# Substitutions in a minibinder against a nuclear transport factor 2 family protein

The surface covered by the binder was a sheet of largely hydrophobic strands, with scattered charges and bordering loops rich in aspartate. It belonged to a nuclear transport factor 2 family protein from Burkholderiaceae.

Target sequence: MSSPQDWNHEDDLRDVRAAFDAWAQAVIAQDRAAIEPFHDDGFLVTLPDGTLLDKDGHIALEIEAGMKVMDTLTLKTRRCGDVILVWARRFLRGTISPTVAGTALQEGWVEAATMDQGFEQADFSIWRRNGNGSLKCLAFELTMLPGVTADAACPLPPCI

The 64-residue minibinder met this surface with its third and fourth helices.

Starting sequence: MSNVFGHLGLTEDEVDKMSYQELFSALKEFYRKNKDDEEKRAIYVQGRQLAFYRHVLKRLSEER

Co-folded model of the target and the binder:
């Protein structure tokens, strides 16, 4: 039970779902101490506009965002060696940072009417278990989804 | 999704030589031209996920 190889697919799905729920609650509460542990020290995120941020940059946006709703609609996991690959479709509603909101509206990813009502997000993330079995996110990719399903997972390329 | 980047007109050899930013720019142009087509929007999302995954794997293999 202390080895990463002891967890099966059902364990991974259960634990990732719990991590997503706890992380969302921490973000809604704007609780940096509860948010921080989900991020690996080398954490990398790509924003909808392609901007890459590190851990501190992402946590700052999470706190600034003022999220009220962060629901996981679908969730799929696949273990690849030491990492867990995660595909999710999520519904988000809240006060998004002015920079992200302005870009999303300008690029046509969302409409002004949907910013107040909420929007769907496809995300892809890469996770690893700590020695005690707890999960940390190594990397996270975000795409806002006006009318696109996130359930289509790409076949994995071979690990390089 | 054996041919996600093929929908952008790219071969595997071409993709292998592109930076993440170059590949993302190609994906963004594909989205701009095709945003009214639901199937092509899904290809864009899948392409973004695959491009990012390849980027992260390369970063991890380079040891910092």
């Amino acid at each position: 039970m202390s080895s990463p190889q002891d967890w099966n697919h059902e364990d991974d799905l259960r634990d990732v779902r719990a991590a997503f729920d706890a992380w969302a609650q921490a973000v809604i509460a704007q609780d940096r101490a509860a948010i921080e542990p989900f991020h690996d020290d080398g954490f990398l995120v790509t924003l909808p506009d392609g901007t890459l941020l590190d851990k501190d940059g992402h946590i700052a946006l999470e706190i600034e965002a003022g999220m009220k709703v962060m629901d996981t609609l679908t969730l799929k996991t696949r273990r690849c060696g030491d990492v867990i690959l995660v595909w999710a479709r999520r519904f988000l509603r809240g006060t998004i940072s002015p920079t992200v909101a302005g870009t999303a509206l300008q690029e046509g990813w969302v409409e002004a009417a949907t910013m107040d009502q909420g929007f769907e997000q496809a995300d892809f993330s890469i996770w690893r278990r700590n020695g005690n079995g707890s999960l940390k996110c190594l990397a996270f990719e975000l795409t806002m989804l006006p009318g696109v399903t996130a359930d289509a997972a790409c076949p994995l390329p071979p690990c390089i | 999704m054996s041919n996600v980047f093929g929908h952008l007109g790219l071969t595997e050899d071409e993709v292998d030589k592109m930076s993440y930013q170059e590949l993302f720019s190609a994906l963004k142009e594909f989205y701009r031209k095709n945003k009214d087509d639901e199937e092509k929007r899904a290809i864009y999302v899948q392409g973004r996920q695959l491009a990012f995954y390849r980027h992260v794997l390369k970063r991890l293999s380079e040891e910092r």

All structures and effects on binding described here were computed by a prediction model, not measured in a laboratory. Each variant was made from the best design so far, the incumbent. Substituted residues are always the binder's, and their contact partners the target's.

## Arg32 to Lys, Leu50 to Ala, Leu57 to Lys

Arg32 and Leu50 had no steady contact, while Leu57, on helix 4, grazed target Pro158. The variant was predicted to associate more readily than the starting design and became the incumbent. Lys57 lay against Ile160, and binder Arg64 gained a salt bridge to Asp82, though no single substitution could be credited.

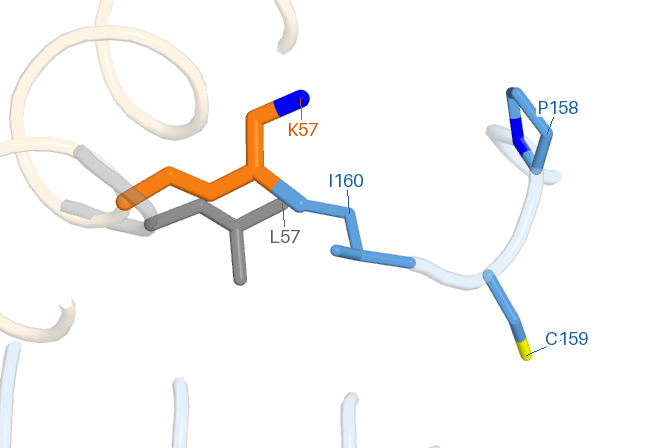
Leu57 to Lys near target Pro158 and Ile160, with the old side chain gray, the new orange and target residues blue. The close-ups each come from a single predicted structure, whose polar contacts are dashed; the text follows the consensus of the predictions, so the two can differ.

## Tyr20 to Lys, Tyr44 to Arg, Val56 to Asn

Tyr20, on helix 3, hydrogen-bonded to Thr46 and touched target Leu52. On helix 4, Tyr44 brushed Thr143 and Val56 rested on Ile126 and Ala139. The modelled grip was far looser, with no reliable pose. Placing polar asparagine on a hydrophobic patch may have contributed.

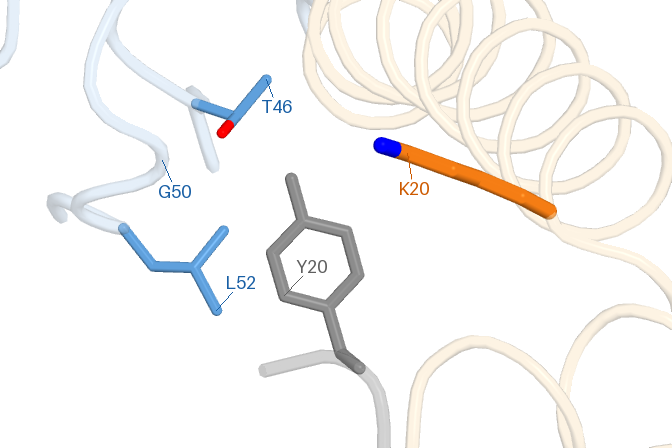
Tyr20 to Lys, overlaid on the earlier pose, near target Thr46 and Leu52.

## Lys57 to Pro

Lys57 leaned on target Ile160. The binder bearing proline was predicted to engage less tightly. That contact survived, but binder Arg59 and Arg64 lost their bonds to Gly42 and Asp82. Proline, lacking a backbone amide hydrogen, probably disturbed the end of helix 4.

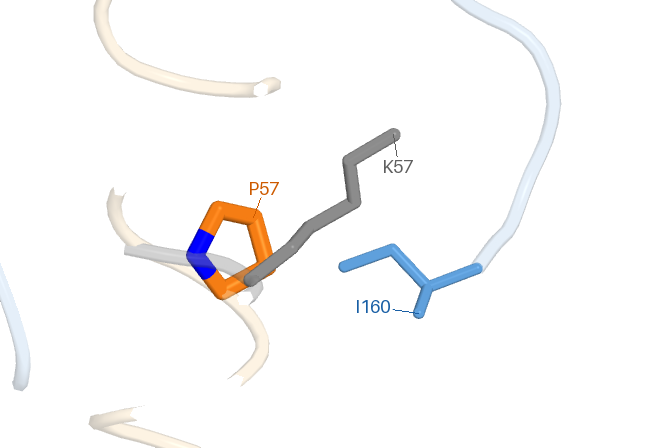
Lys57 to Pro beside target Ile160.

## Lys28 to Val, Tyr53 to Thr, Lys57 to Tyr

Lys28 paired with target Glu107, Tyr53 covered Leu85, Phe124 and Ile126, and Lys57 touched Ile160. The variant was predicted to associate far less readily. Val28 and Tyr57 found no steady partner, and Thr53 only grazed Phe124, suggesting that threonine was too short for that patch.

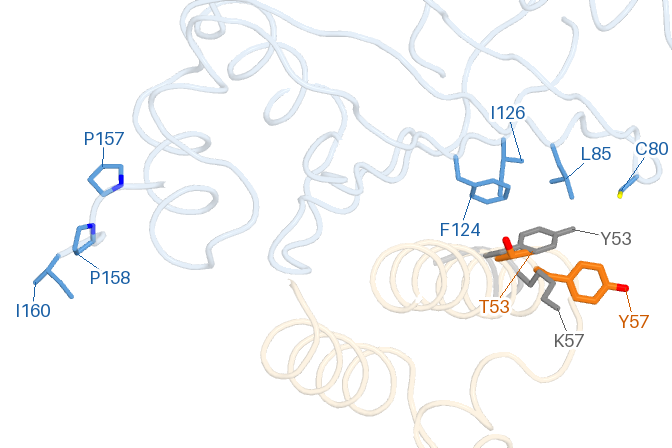
Tyr53 to Thr and Lys57 to Tyr near target Leu85, Phe124, Ile126 and Ile160.

## Phe52 to Leu

From the middle of helix 4, Phe52 spread across target Leu44, Thr46, Phe124 and Ala139 through Glu141. The computed grip tightened, and this variant became the incumbent. Leucine settled on Phe124, Ile126 and Ala139, while binder Lys57 and Arg59 gained salt bridges to Asp82 and Asp40. The smaller side chain may have let the helix seat better.

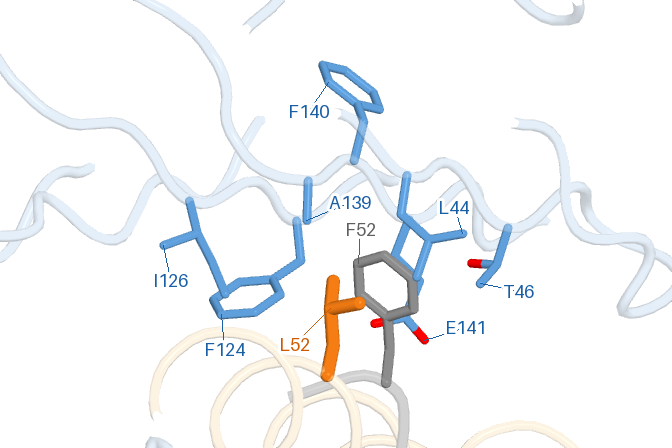
Phe52 to Leu among target Leu44, Phe124, Ile126 and Ala139.

## Gln49 to Leu

Gln49, on helix 4, hydrogen-bonded to target Trp87 and lay against Phe124. The binder bearing leucine was predicted to engage less tightly. Leu49 touched Phe124, Glu141 and Pro155, but this packing apparently could not repay the lost hydrogen bond.

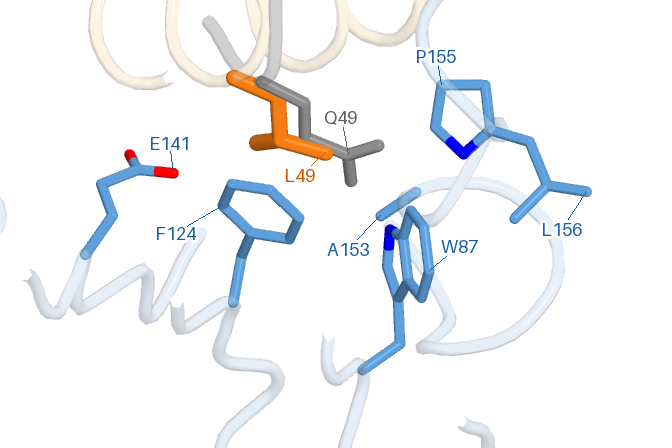
Gln49 to Leu near target Trp87, Phe124 and Pro155.

## Arg41 to Tyr, Leu52 to Tyr, Leu60 to Glu

Arg41 touched target Val148, binder Leu52 sat on Phe124, Ile126 and Ala139, and Leu60 skimmed Asp82, Val83, Arg128 and Leu138. The variant was predicted to associate far less readily. No dependable pose emerged, although a bulky tyrosine at position 52 was a plausible cause.

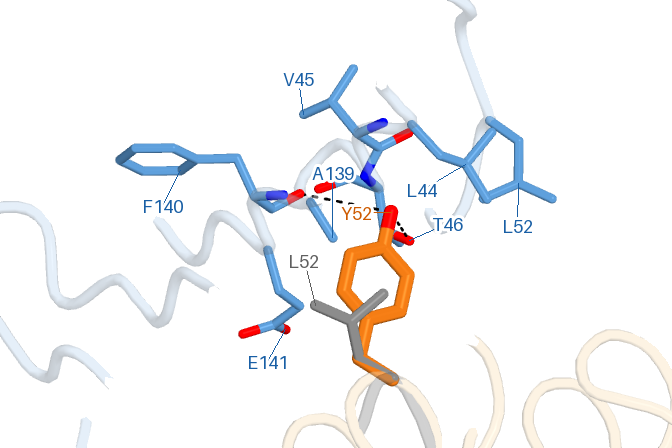
Binder Leu52 to Tyr near target Leu44, Thr46 and Ala139.

## Arg48 to Tyr, Gln49 to Tyr, Leu60 to Gln

Arg48 bonded to target Glu141 and the Leu142 backbone, Gln49 bonded to Trp87, and Leu60 made only glancing contacts. The modelled grip was far looser, and the binder could not be placed with confidence. The tyrosines probably could not reproduce those polar bonds.

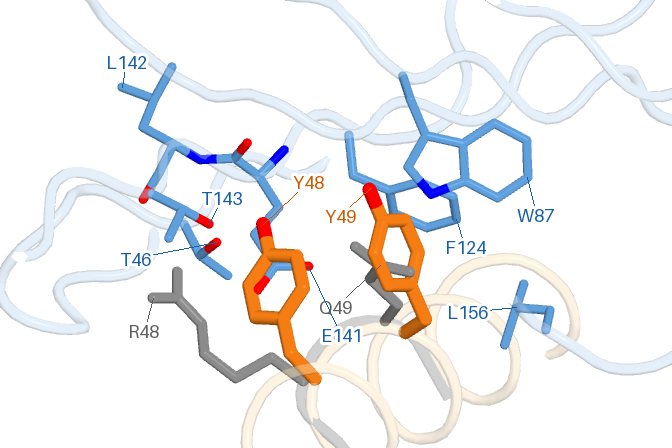
Arg48 to Tyr and Gln49 to Tyr, overlaid on the earlier pose, near target Trp87 and Glu141.

## Lys28 to His, Tyr31 to Lys, Leu60 to Phe

On helix 3, Lys28 hydrogen-bonded to the backbone of target Asp49 and Tyr31 rested on Leu145; Leu60 scarcely reached the target. This binder was predicted to engage less tightly. His28 had no steady partner, Lys31 paired with Glu107, and Phe60 met Asp82 and Arg128. The losses on helix 3 perhaps outweighed these gains.

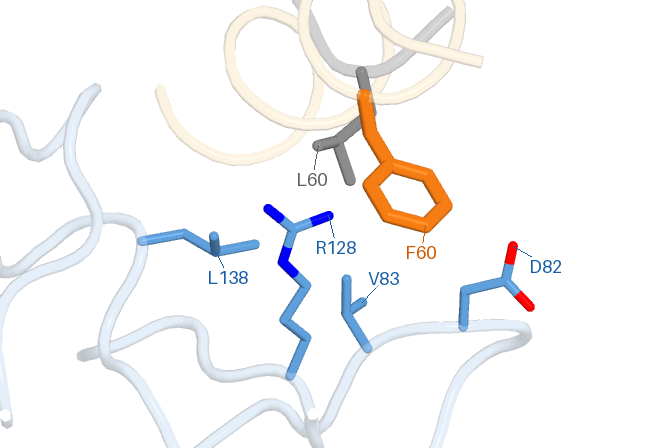
Leu60 to Phe near target Asp82 and Arg128.

## Phe24 to Thr

Phe24, on helix 3, lay over target Thr46 and Gly50. The variant was predicted to associate about as readily as the incumbent and was not kept. Thr24 only brushed those residues, so the ring had apparently contributed little.

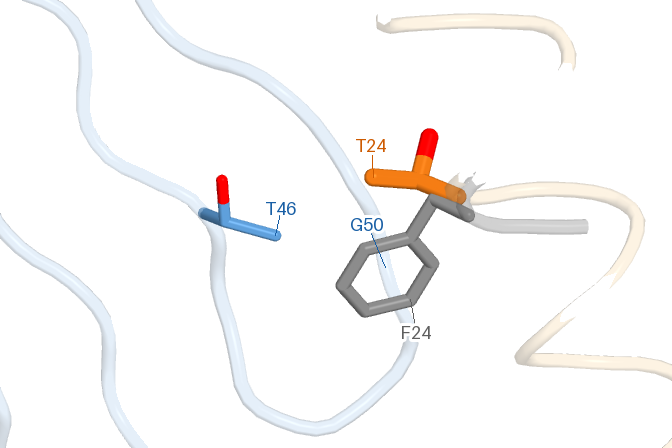
Phe24 to Thr beside target Thr46 and Gly50.

## Val4 to Ile, Phe24 to Val, Lys28 to Ile

Val4, on helix 1, had no steady contact, Phe24 covered target Thr46 and Gly50, and Lys28 bonded to the Asp49 backbone. The computed grip was tighter, and all three substitutions were carried forward. Ile4 remained without a partner, Val24 made light contact, and Ile28 rested against Asp49. That packing may have helped, but its effect was not isolated.

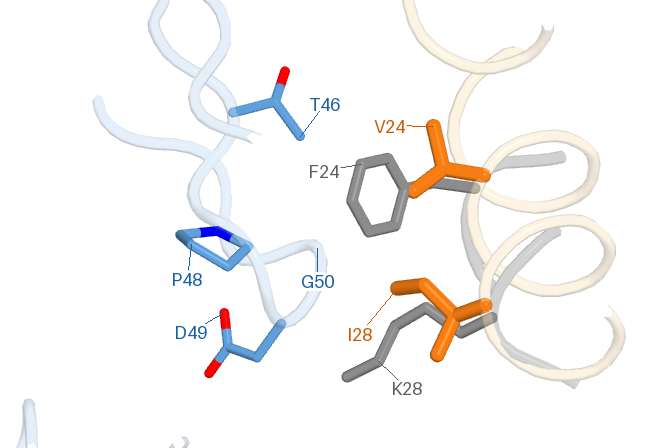
Phe24 to Val and Lys28 to Ile near target Thr46, Asp49 and Gly50.

## Ser2 to Ala, Ala42 to Glu, Lys57 to Leu

Only Lys57 had a steady partner, target Asp82. This binder was predicted to engage about as tightly as the incumbent, which stayed. Glu42 grazed Cys154 and Leu57 grazed Ile160. The lost salt bridge seemed dispensable.

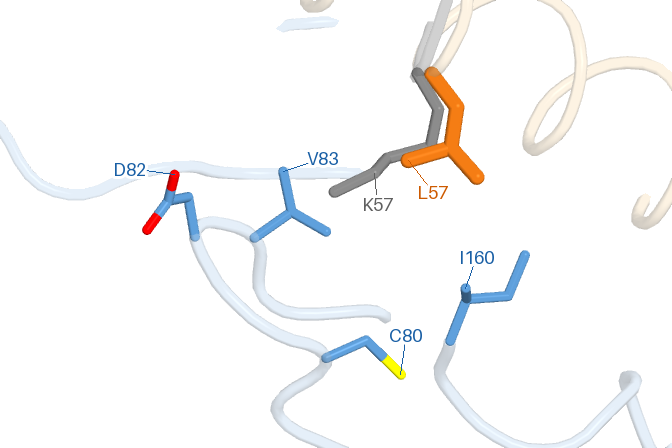
Lys57 to Leu near target Asp82 and Ile160.

## Arg59 to Gln

Arg59 bonded to target Asp40 and the Gly42 backbone, but lay close to the positive Arg128. The variant was predicted to associate about as readily and was set aside. Gln59 held no steady contact; relief of repulsion may have offset the lost bonds.

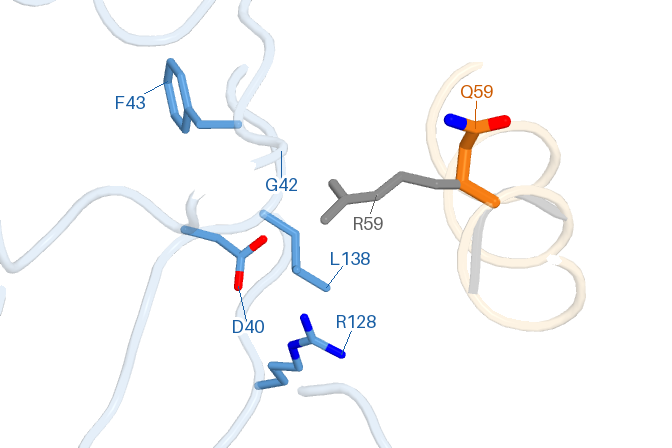
Arg59 to Gln near target Asp40, Gly42 and Arg128.

## Leu52 to Phe, Lys57 to Leu, Ser61 to Ala

Binder Leu52 sat on Phe124, Ile126 and Ala139, Lys57 paired with Asp82, and Ser61 had no partner. The modelled grip loosened. Leu57 met Ile160, Phe52 spread toward Leu44 and Glu141, and binder Arg48 lost its salt bridge to Glu141. The ring was the likeliest cause, given the earlier single substitution there.

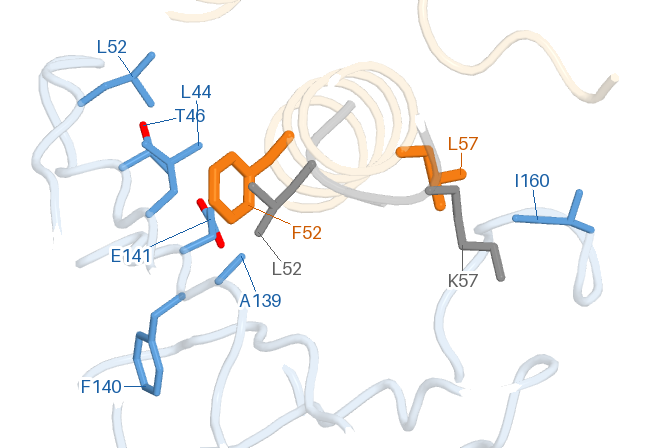
Binder Leu52 to Phe and Lys57 to Leu near target Leu44, Glu141 and Ile160.

## Tyr20 to Leu, Arg59 to Ile, Glu63 to Asp

Tyr20 hydrogen-bonded to target Thr46, while Arg59 and Glu63 paired with Asp40 and Arg128. This binder was predicted to engage about as tightly and was not adopted. Leu20 lay against target Leu44 and Leu52, while Ile59 and Asp63 lost contact. The salt bridges near the helix end probably added little.

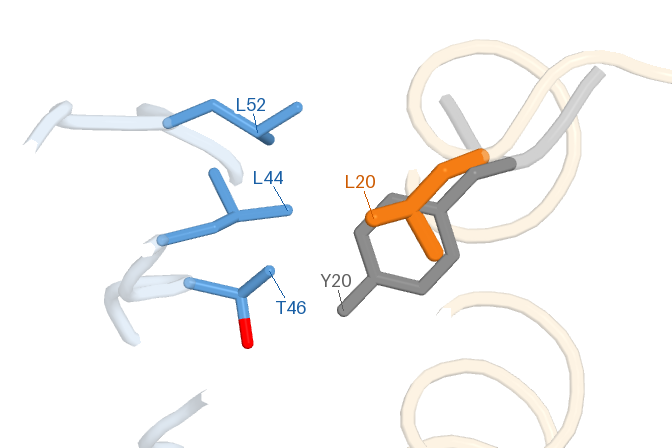
Tyr20 to Leu near target Leu44, Thr46 and Leu52.

## Tyr20 to Lys, Tyr53 to Phe, Glu63 to Asp

Tyr20 bonded to target Thr46, Tyr53 covered Cys80, Leu85 and Ile126, and Glu63 paired with Arg128. The variant was predicted to associate about as readily, leaving the incumbent in place. Asp63 lost contact, but Lys20 kept the hydrogen bond and paired with Glu141. Phe53 retained the packing and added Cys159, suggesting that the hydroxyl was unnecessary.

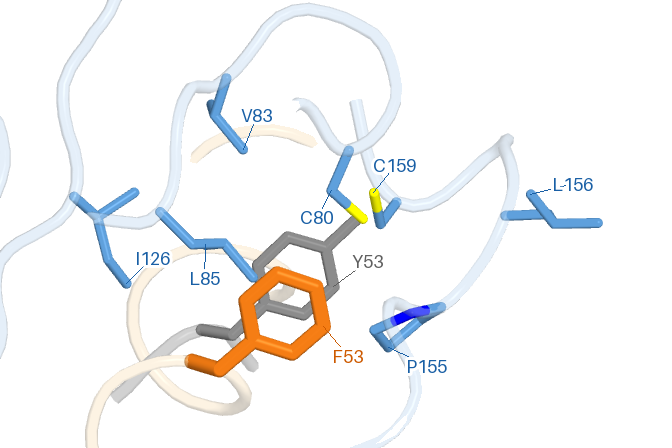
Tyr53 to Phe among target Cys80, Leu85, Ile126 and Cys159.

## Ser2 to Thr, Tyr44 to Asn, Leu52 to Phe

Ser2 had no partner, Tyr44 brushed target Pro48, and binder Leu52 occupied the patch around Ile126. The computed grip was far looser. Asn44 grazed Leu145, Phe52 again reached Glu141, and binder Arg48 again lost its salt bridge. The ring probably contributed, but the contacts did not explain the larger loss.

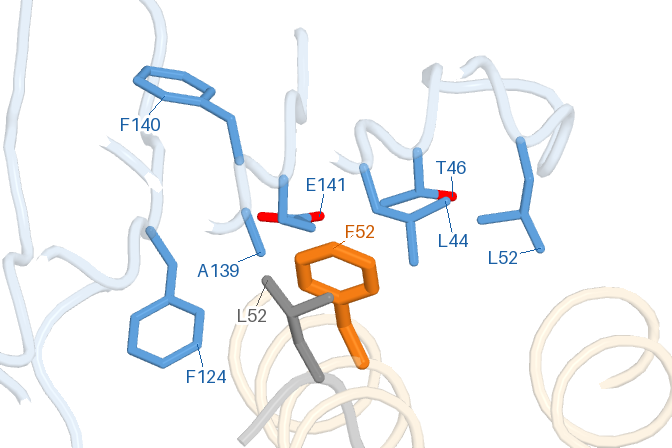
Binder Leu52 to Phe near target Leu44, Phe124 and Glu141.

## Tyr44 to Trp, Leu52 to Thr, Glu63 to Leu

Tyr44 skimmed target Pro48, binder Leu52 touched Phe124, Ile126 and Ala139, and Glu63 paired with Arg128. This binder was predicted to engage less tightly. Trp44 reached Trp109 and Leu145, but Thr52 kept only Phe124, Leu63 had no partner, and binder Arg48 exchanged its backbone bonds to Leu47 and Pro48 for one to Leu142. Threonine probably underfilled the central patch.

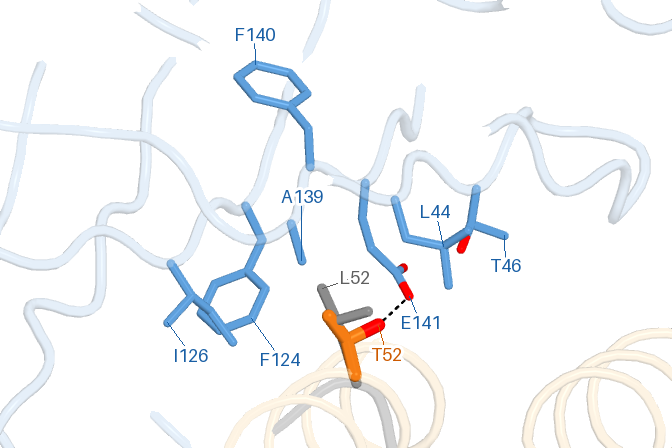
Binder Leu52 to Thr near target Phe124, Ile126 and Ala139.

## Gln21 to Asn, Tyr53 to Leu, Leu60 to Val

Gln21 touched target Leu52, Tyr53 covered Cys80, Leu85 and Ile126, and Leu60 made glancing contacts. The variant was predicted to associate about as readily and was not retained. Asn21 and Val60 touched lightly, while Leu53 still held Leu85 and Ile126, so an aromatic ring seemed unnecessary there.

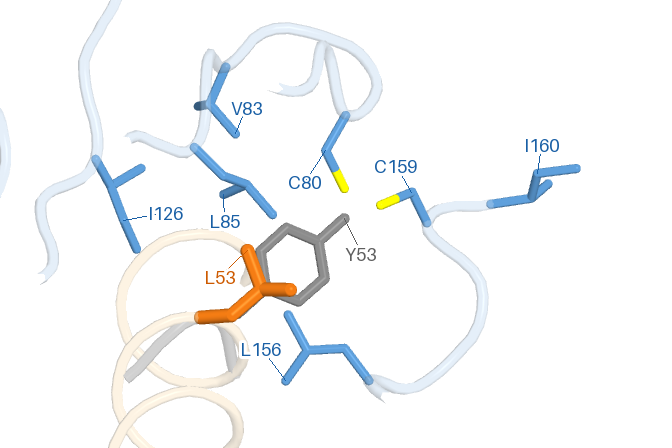
Tyr53 to Leu near target Cys80, Leu85 and Ile126.

## What the target wants from a binder

The best design came from the variant bearing Val4 to Ile, Phe24 to Val and Lys28 to Ile, which inherited Lys32, Ala50, Leu52 and Lys57. It was predicted to bind far better than the start.

Final sequence: MSNIFGHLGLTEDEVDKMSYQELVSALIEFYKKNKDDEEKRAIYVQGRQAALYRHVKKRLSEER

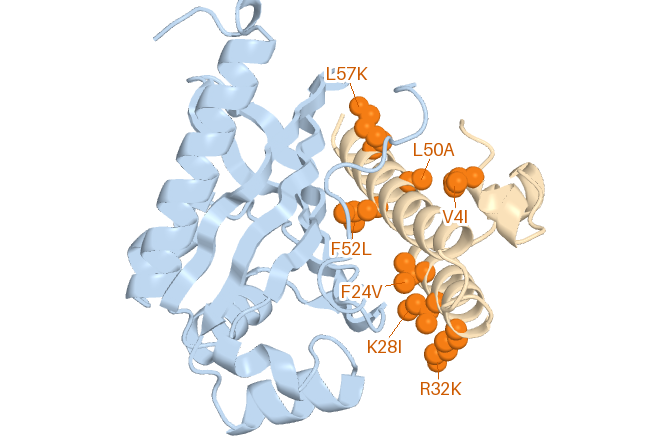
The final complex, with the target pale blue, the binder pale orange and side chains that differ from the start as orange spheres.

The predictions favored an interface carried by the middle of helix 4. Binder position 52 did best with leucine against target Phe124, Ile126 and Ala139. Position 53 suited a sizeable hydrophobic side chain over Leu85 and Ile126, whether tyrosine, phenylalanine or leucine, and position 49 favored glutamine bonded to Trp87. Binder Arg48, paired with Glu141, and the hydrophobic Val56 and Ile28 also appeared worth keeping, although each was changed only alongside other residues.

Binder positions 20 and 24 and the salt bridges from 57, 59 and 63 tolerated change. The predictions disfavored proline at 57, leucine at 49 and phenylalanine at 52. On the weaker evidence of combined substitutions, they also disfavored tyrosine at 52 and threonine at either 52 or 53.